# Interface changes in a minibinder against a tardigrade fatty acid-binding protein-like target

A histidine on a helix, flanked by a glutamate and an isoleucine, distinguished the site examined here. The target was a fatty acid-binding protein-like sequence from Paramacrobiotus metropolitanus, and the binder was a helical minibinder of 72 residues. All structures and outcomes were computed, and none was confirmed by experiment.

Target sequence: MAKIAGKYEYQNDDGNFEQYLRATGLSEEHIEIGKQLRPTLEFSKSGDEYTMKITSEVINKDVKFKLNEEVNEKTPSGKNIKATYTLNGDRLVQKQTLESGFTATIDHEFRDDGLTLTYTWNGGKAVRHYKRV

Starting binder sequence: SAFEEFLERIERVPLSPEEERQLESVRRLAEAFGRPASKAFNRIVREASSLSPREILRKMADFVEELALMMQ

In the starting model, the binder's fourth helix lay between the target helix bearing E29, H30 and I33 and the target segment spanning T75 to S77. The binder's second and third helices met the same target helix, while its C-terminal tail reached toward target F17, Q94 and Y119. Each design was made from the baseline, the best design up to that point, and compared with it.

## E66D

In summary, E66D was predicted to be a neutral change. On the binder's fourth helix, E66 had rested against target T75 and P76 and hydrogen-bonded to S77. The shorter aspartate lay against target H30 and T75 and formed hydrogen bonds with T75 and S77. Either carboxylate apparently suited these hydroxyl-bearing residues. The baseline kept E66.

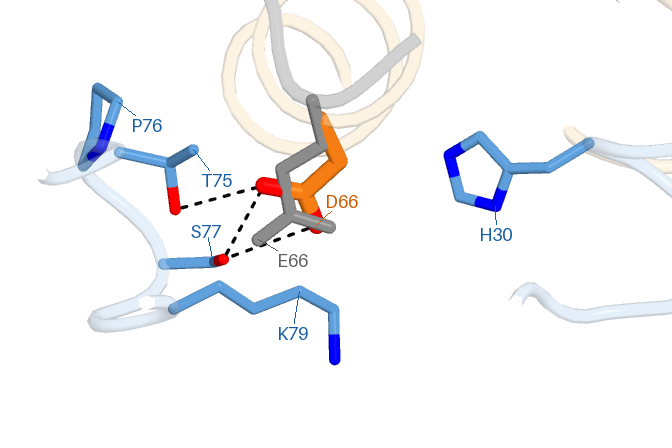
Binder change E66D, with the old side chain in gray, the new one in orange, and target H30, T75, P76, S77 and K79 in blue. These views use one predicted model apiece and draw its polar contacts as dashes; the text follows the consensus of the predictions, so the two can differ.

## F63L and E65R

According to the prediction, F63L with E65R made the binder far worse at holding the target. Both positions lay on the fourth helix. Binder F63 had spanned target E29, H30 and I33, with a hydrogen bond from its backbone to H30; leucine lost that bond and the E29 contact. Binder R65 remained against target P76 but could not replace the glutamate's salt bridge to K61. The pairing left each change's share of the loss unresolved, and both were discarded.

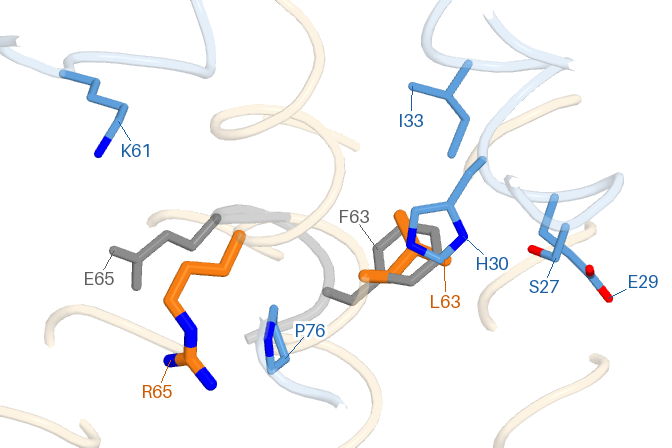
Binder changes F63L and E65R with target E29, H30, I33, K61 and P76.

## F63V

F63V in the binder greatly weakened predicted binding. Valine still met target E29 and H30 but lost I33 and the backbone hydrogen bond to H30. Elsewhere, binder F33 parted from target V58, and binder M71 from target I59. A small, β-branched side chain probably could not cover the helical surface that the aromatic ring had occupied. F63 was retained.

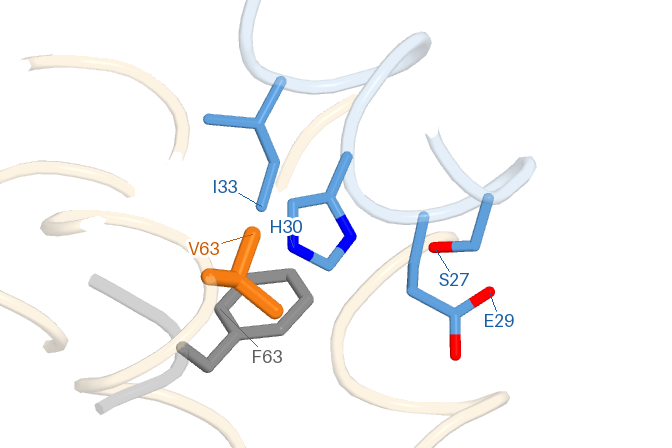
Binder change F63V beside target S27, E29, H30 and I33.

## L29M

The computed result for L29M was an improvement. On the binder's second helix, methionine touched the same target residues as leucine, I33 and V58. Binder L67 gained contact with target G34 and binder R43 settled against target E29, although binder M71 lost target L21. The flexible, unbranched chain may have fitted this nonpolar patch more comfortably, but its unchanged partners left the cause uncertain. This design became the baseline.

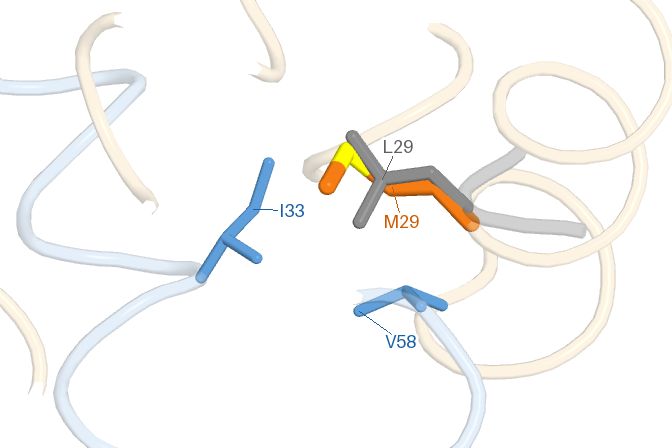
Binder change L29M with target I33 and V58.

## R28K

As modelled, R28K left the binder no better or worse at holding the target. Arginine and lysine at this second-helix position both only grazed target E57 and V58. Conserving a positive charge at the rim of the interface presumably disturbed little. The change was not adopted at this step.

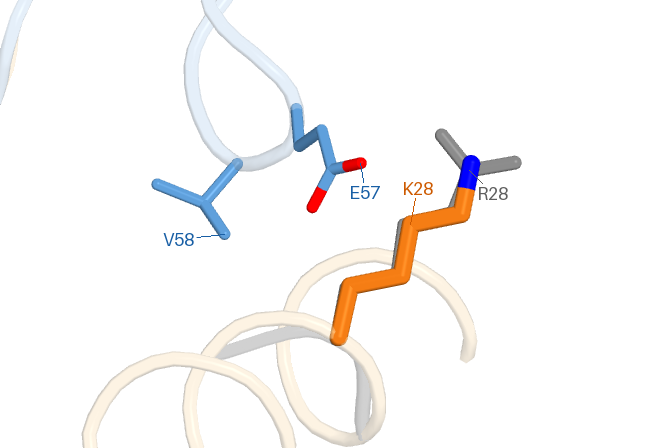
Binder change R28K near target E57 and V58.

## D62L and M71N

D62L and M71N together weakened predicted binding. On the fourth helix, binder L62 lay against target P76, as aspartate had. In the tail, binder M71 had contacted target F17, G34, L37 and I59. Asparagine kept F17 and L37 and hydrogen-bonded to target R128 and the G34 backbone, but lost I59, while binder L67 lost target G34 and L37. The new polar bonds may not have repaid the lost nonpolar contact, although D62L could also have been responsible. Neither change was kept.

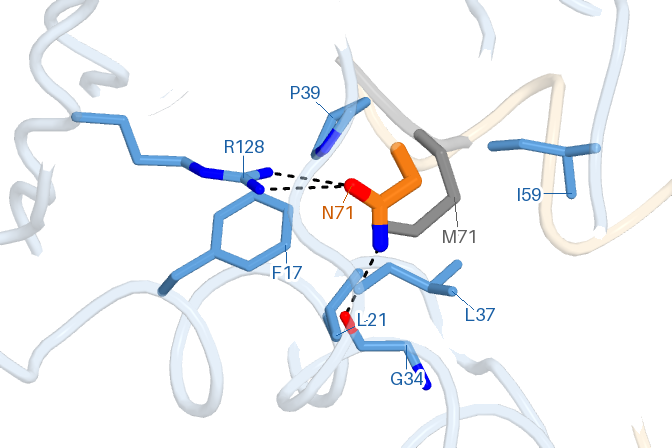
Binder change M71N among target F17, G34, L37, I59 and R128.

## L69M

L69M amounted to a predicted improvement. In the baseline, L69 on the binder's fourth helix had touched target K61, T75 and I81. Methionine preserved these contacts and extended to E73 and K74. Its longer reach probably let it lie along the target strands, where even charged residues offer nonpolar stretches of side chain. L69M joined L29M in the baseline.

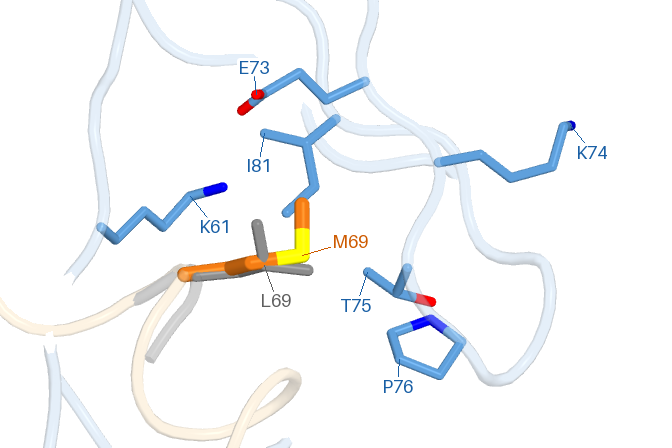
Binder change L69M with target K61, E73, K74, T75 and I81.

## E66P

According to the prediction, E66P loosened the binder's hold on the target. Binder E66 had contacted target H30 and hydrogen-bonded to S77, whereas proline only brushed L26 and H30. Binder D62 also lost target P76, and a new hydrogen bond from binder E65 to target T75 did not make up the difference. Proline lacks both a polar side chain and a backbone amide hydrogen, so it likely removed an anchor and strained the helix. The baseline was unchanged.

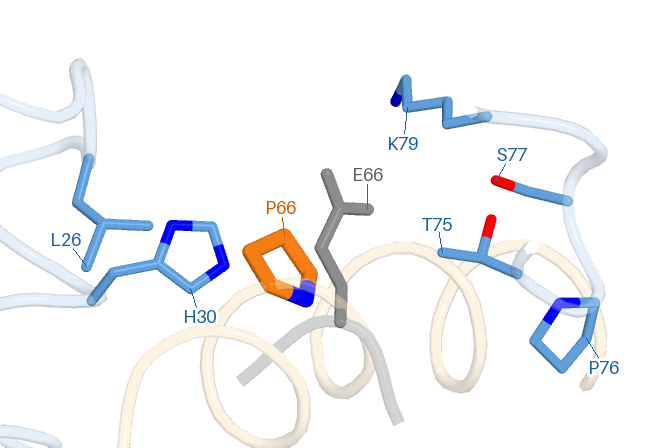
Binder change E66P with target L26, H30, T75, P76 and S77.

## R43Y

R43Y in the binder reduced modelled binding. From the third helix, R43 had lain against target E29 and formed a salt bridge with it. Tyrosine made only marginal contact there. Binder E65 also lost its salt bridge to target K61, while binder E66 gained one to target K79. Removal of the positive charge facing E29 was the simplest explanation, and R43 stayed.

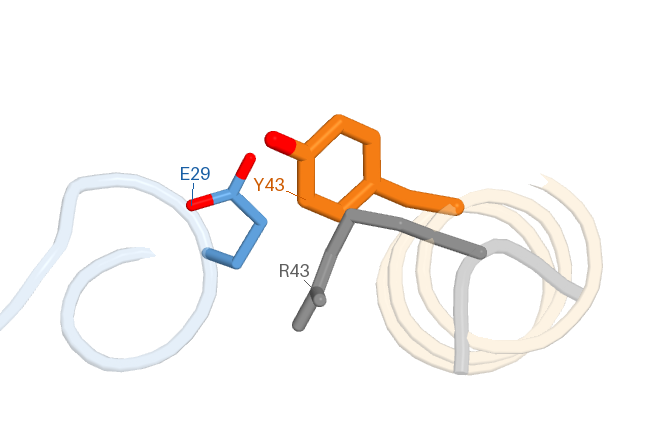
Binder change R43Y opposite target E29.

## F63T

In summary, F63T was a large predicted setback. Threonine kept contact with target H30 but lost E29, I33 and the backbone hydrogen bond, and binder L67 lost target L37. Like valine, threonine is short and β-branched, and its similar outcome suggested that the position needed a broad nonpolar side chain. The change was rejected.

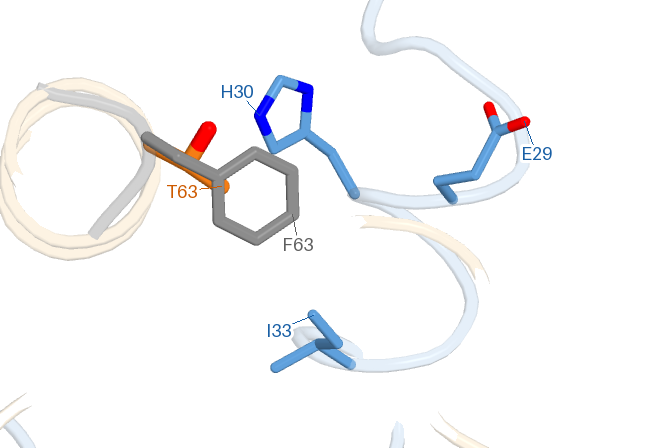
Binder change F63T beside target E29, H30 and I33.

## R28A

By the prediction, R28A made no appreciable difference to the binder's hold on the target. Alanine, like arginine, sat at the very edge of contact with target E57 and V58. Because both length and charge could be removed, the arginine seemed to contribute little despite the nearby glutamate. The baseline remained as it was.

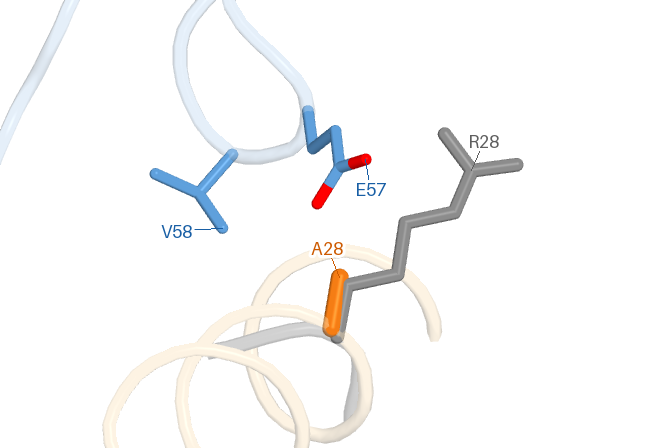
Binder change R28A near target E57 and V58.

## R28K and F33I

R28K and F33I, both on the binder's second helix, together strengthened predicted binding. Binder K28 remained peripheral to target E57 and V58. At binder position 33, isoleucine kept the phenylalanine's contacts with target I33 and Q36 but gave up L37 and V58. On the third helix, binder P36 gained target E32 and binder A37 gained target I33, while on the fourth, binder L67 lost target L37 and binder M69 lost target K61.

R28K alone had been neutral on an earlier baseline, which pointed toward F33I, although that change was not tested separately. The smaller side chain may have let the third helix approach the target more closely. Both changes entered the baseline.

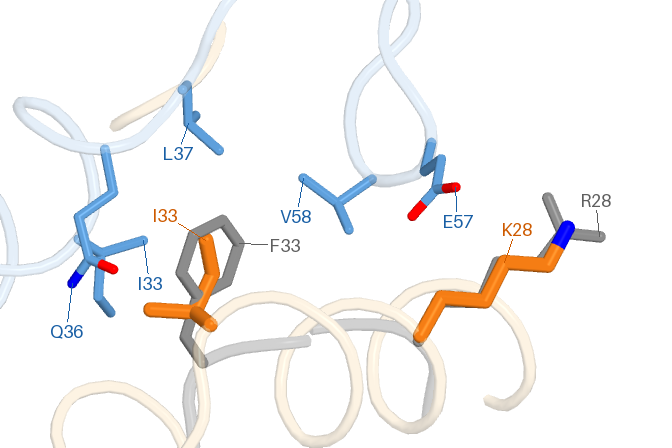
Binder changes F33I and R28K with target I33, Q36, L37, E57 and V58.

## S25R

The computed result for S25R was neutral. On the binder's second helix, S25 had hydrogen-bonded to the backbone of target V58, a residue that arginine only skimmed. That bond therefore appeared dispensable, perhaps because water competes readily for polar groups at an interface edge. S25 was retained.

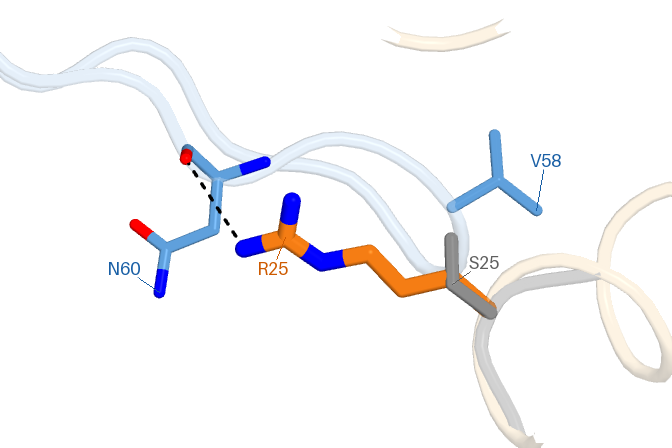
Binder change S25R near target V58 and N60.

## D62I

As modelled, D62I made the binder worse at holding the target. Isoleucine touched target P76 just as aspartate had, but one helical turn away, binder E66 lost its contacts with target H30 and T75, including the hydrogen bond to T75. A bulkier nonpolar residue may have displaced this polar arrangement. The earlier design containing D62L had also declined, although its second change prevented a firm comparison. D62 stayed.

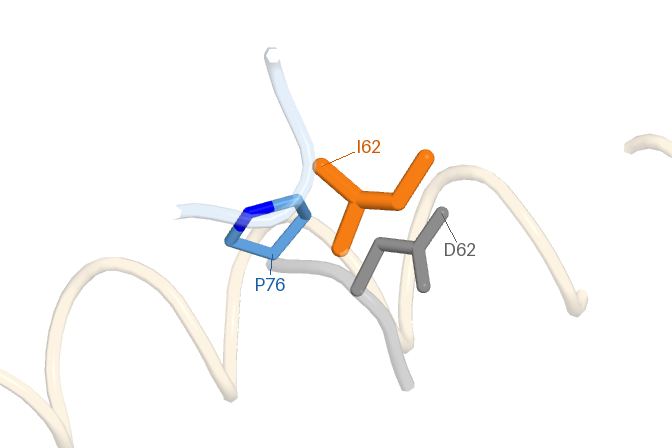
Binder change D62I beside target P76.

## E66P on the updated baseline

E66P, now in the binder carrying R28K and F33I, again weakened predicted binding. Here E66 had touched target H30 and T75 and hydrogen-bonded to T75 and to the side chain and backbone of S77. Proline retained only the H30 contact. Binder E65 took up hydrogen bonds to target S77 but lost its salt bridge to K61. The neighbouring glutamate was apparently an inadequate substitute, possibly because proline also distorted the helix. The change was discarded.

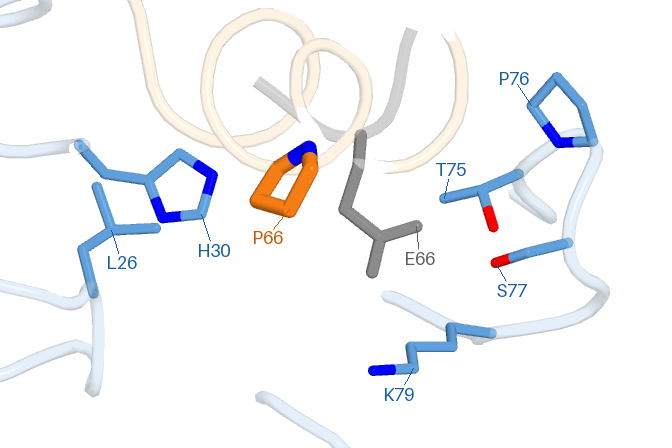
Binder change E66P with target H30, T75, P76, S77 and K79.

## L67F

L67F amounted to a large predicted setback. On the binder's fourth helix, L67 had nestled against target H30, I33 and G34. Phenylalanine kept these and added L37 and I59. However, the hydrogen bond from binder S25 to target V58, the salt bridge from binder E65 to target K61 and the contact of binder M69 with target I81 all disappeared. The ring probably overfilled the space and shifted the binder, so wider local contact did not mean a better fit. L67 was kept.

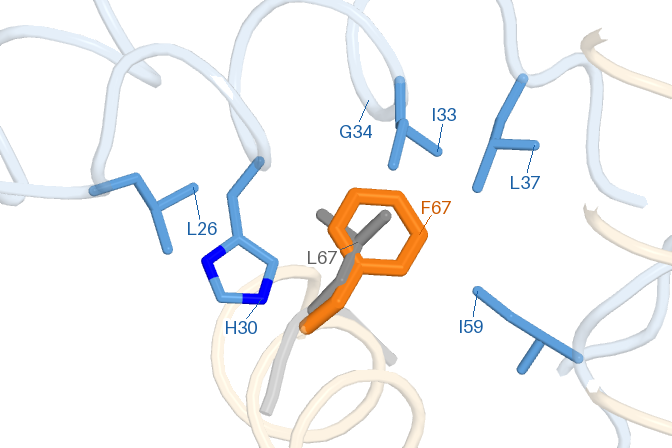
Binder change L67F among target H30, I33, G34, L37 and I59.

## M69H

According to the prediction, M69H left the binder's hold on the target about the same. Histidine preserved methionine's contacts with target E73, T75 and I81, reached K61 and hydrogen-bonded to E73. Binder Q72 gained target M52, whereas binder E65 lost its salt bridge to target K61. Gains and losses may have cancelled on this partly polar surface. The baseline kept M69.

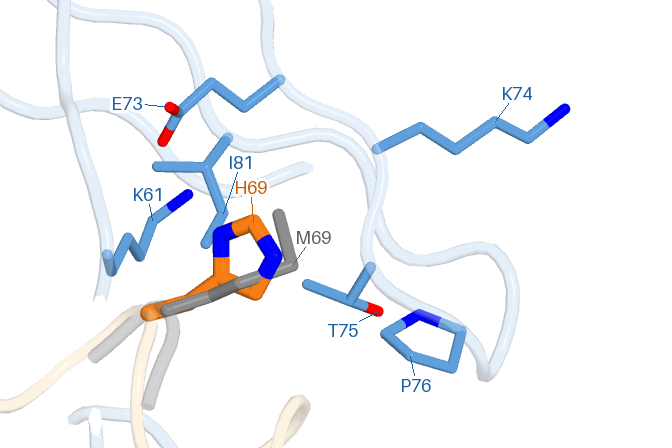
Binder change M69H with target K61, E73, T75 and I81.

## F63R

F63R in the binder sharply reduced computed binding. Arginine maintained both the contact and the backbone hydrogen bond with target H30, yet lost E29 and I33. Binder E66 also lost its contact with target H30 and its hydrogen bond to T75. Neither side-chain length nor the backbone bond therefore seemed sufficient, and only phenylalanine had covered target E29, H30 and I33 together. The change was rejected.

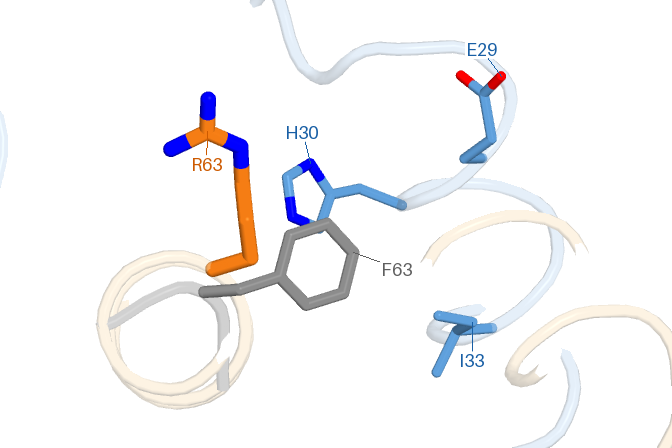
Binder change F63R beside target E29, H30 and I33.

## L67R

In summary, L67R was predicted to be a severe setback. Arginine remained against target H30 and G34 but lost I33. Binder E66 parted from target T75, and binder S25 lost its hydrogen bond to target V58. A long, charged side chain was probably hard to accommodate in this confined, largely nonpolar space, consistent with the poor tolerance of phenylalanine. L67 was retained.

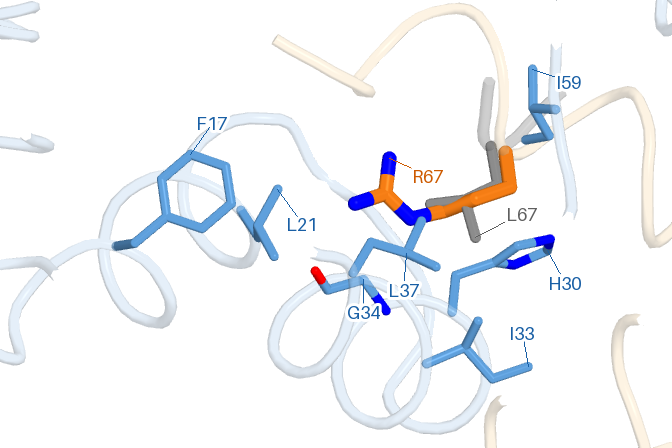
Binder change L67R among target H30, I33, G34, L37 and I59.

## Combined changes R28K, L29M, F33I and L69M

The best design overall carried R28K, L29M, F33I and L69M. It was predicted to bind far better than the starting design, and its interface was modelled with confidence.

Final binder sequence: SAFEEFLERIERVPLSPEEERQLESVRKMAEAIGRPASKAFNRIVREASSLSPREILRKMADFVEELAMMMQ

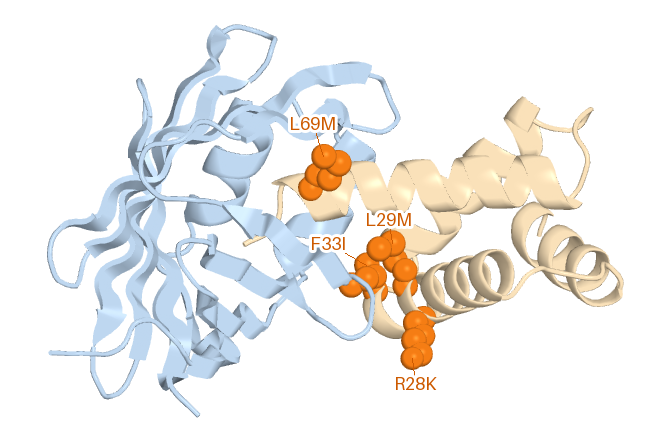
The final complex, with the target in pale blue, the binder in pale orange and the side chains that differ from the start as orange spheres.

## What the predictions favored

The predictions favored a closely fitted nonpolar core against the target helix bearing H30 and I33. Binder positions 63 and 67 were the most sensitive, with phenylalanine preferred at 63 and leucine at 67. Beside this core, methionine was favored at binder position 29, as was isoleucine at 33 when accompanied by lysine at 28. At binder position 69, methionine outperformed leucine against the target strands, and histidine served about as well as methionine.

Around the core, the favored binder residues were arginine at 43 opposite target E29, either acidic residue at 66 facing target T75 and S77, and aspartate at 62 beside target P76. Binder M71 occupied a nonpolar patch around target F17 and L37, although its contribution was never isolated. Binder positions 25 and 28 tolerated the substitutions tried.

The predictions argued against smaller or charged replacements for binder F63, larger or charged replacements for L67, proline at 66, isoleucine at 62 and loss of the positive charge at 43. Added contacts or hydrogen bonds at a single position were an unreliable guide when the surrounding interface lost its fit.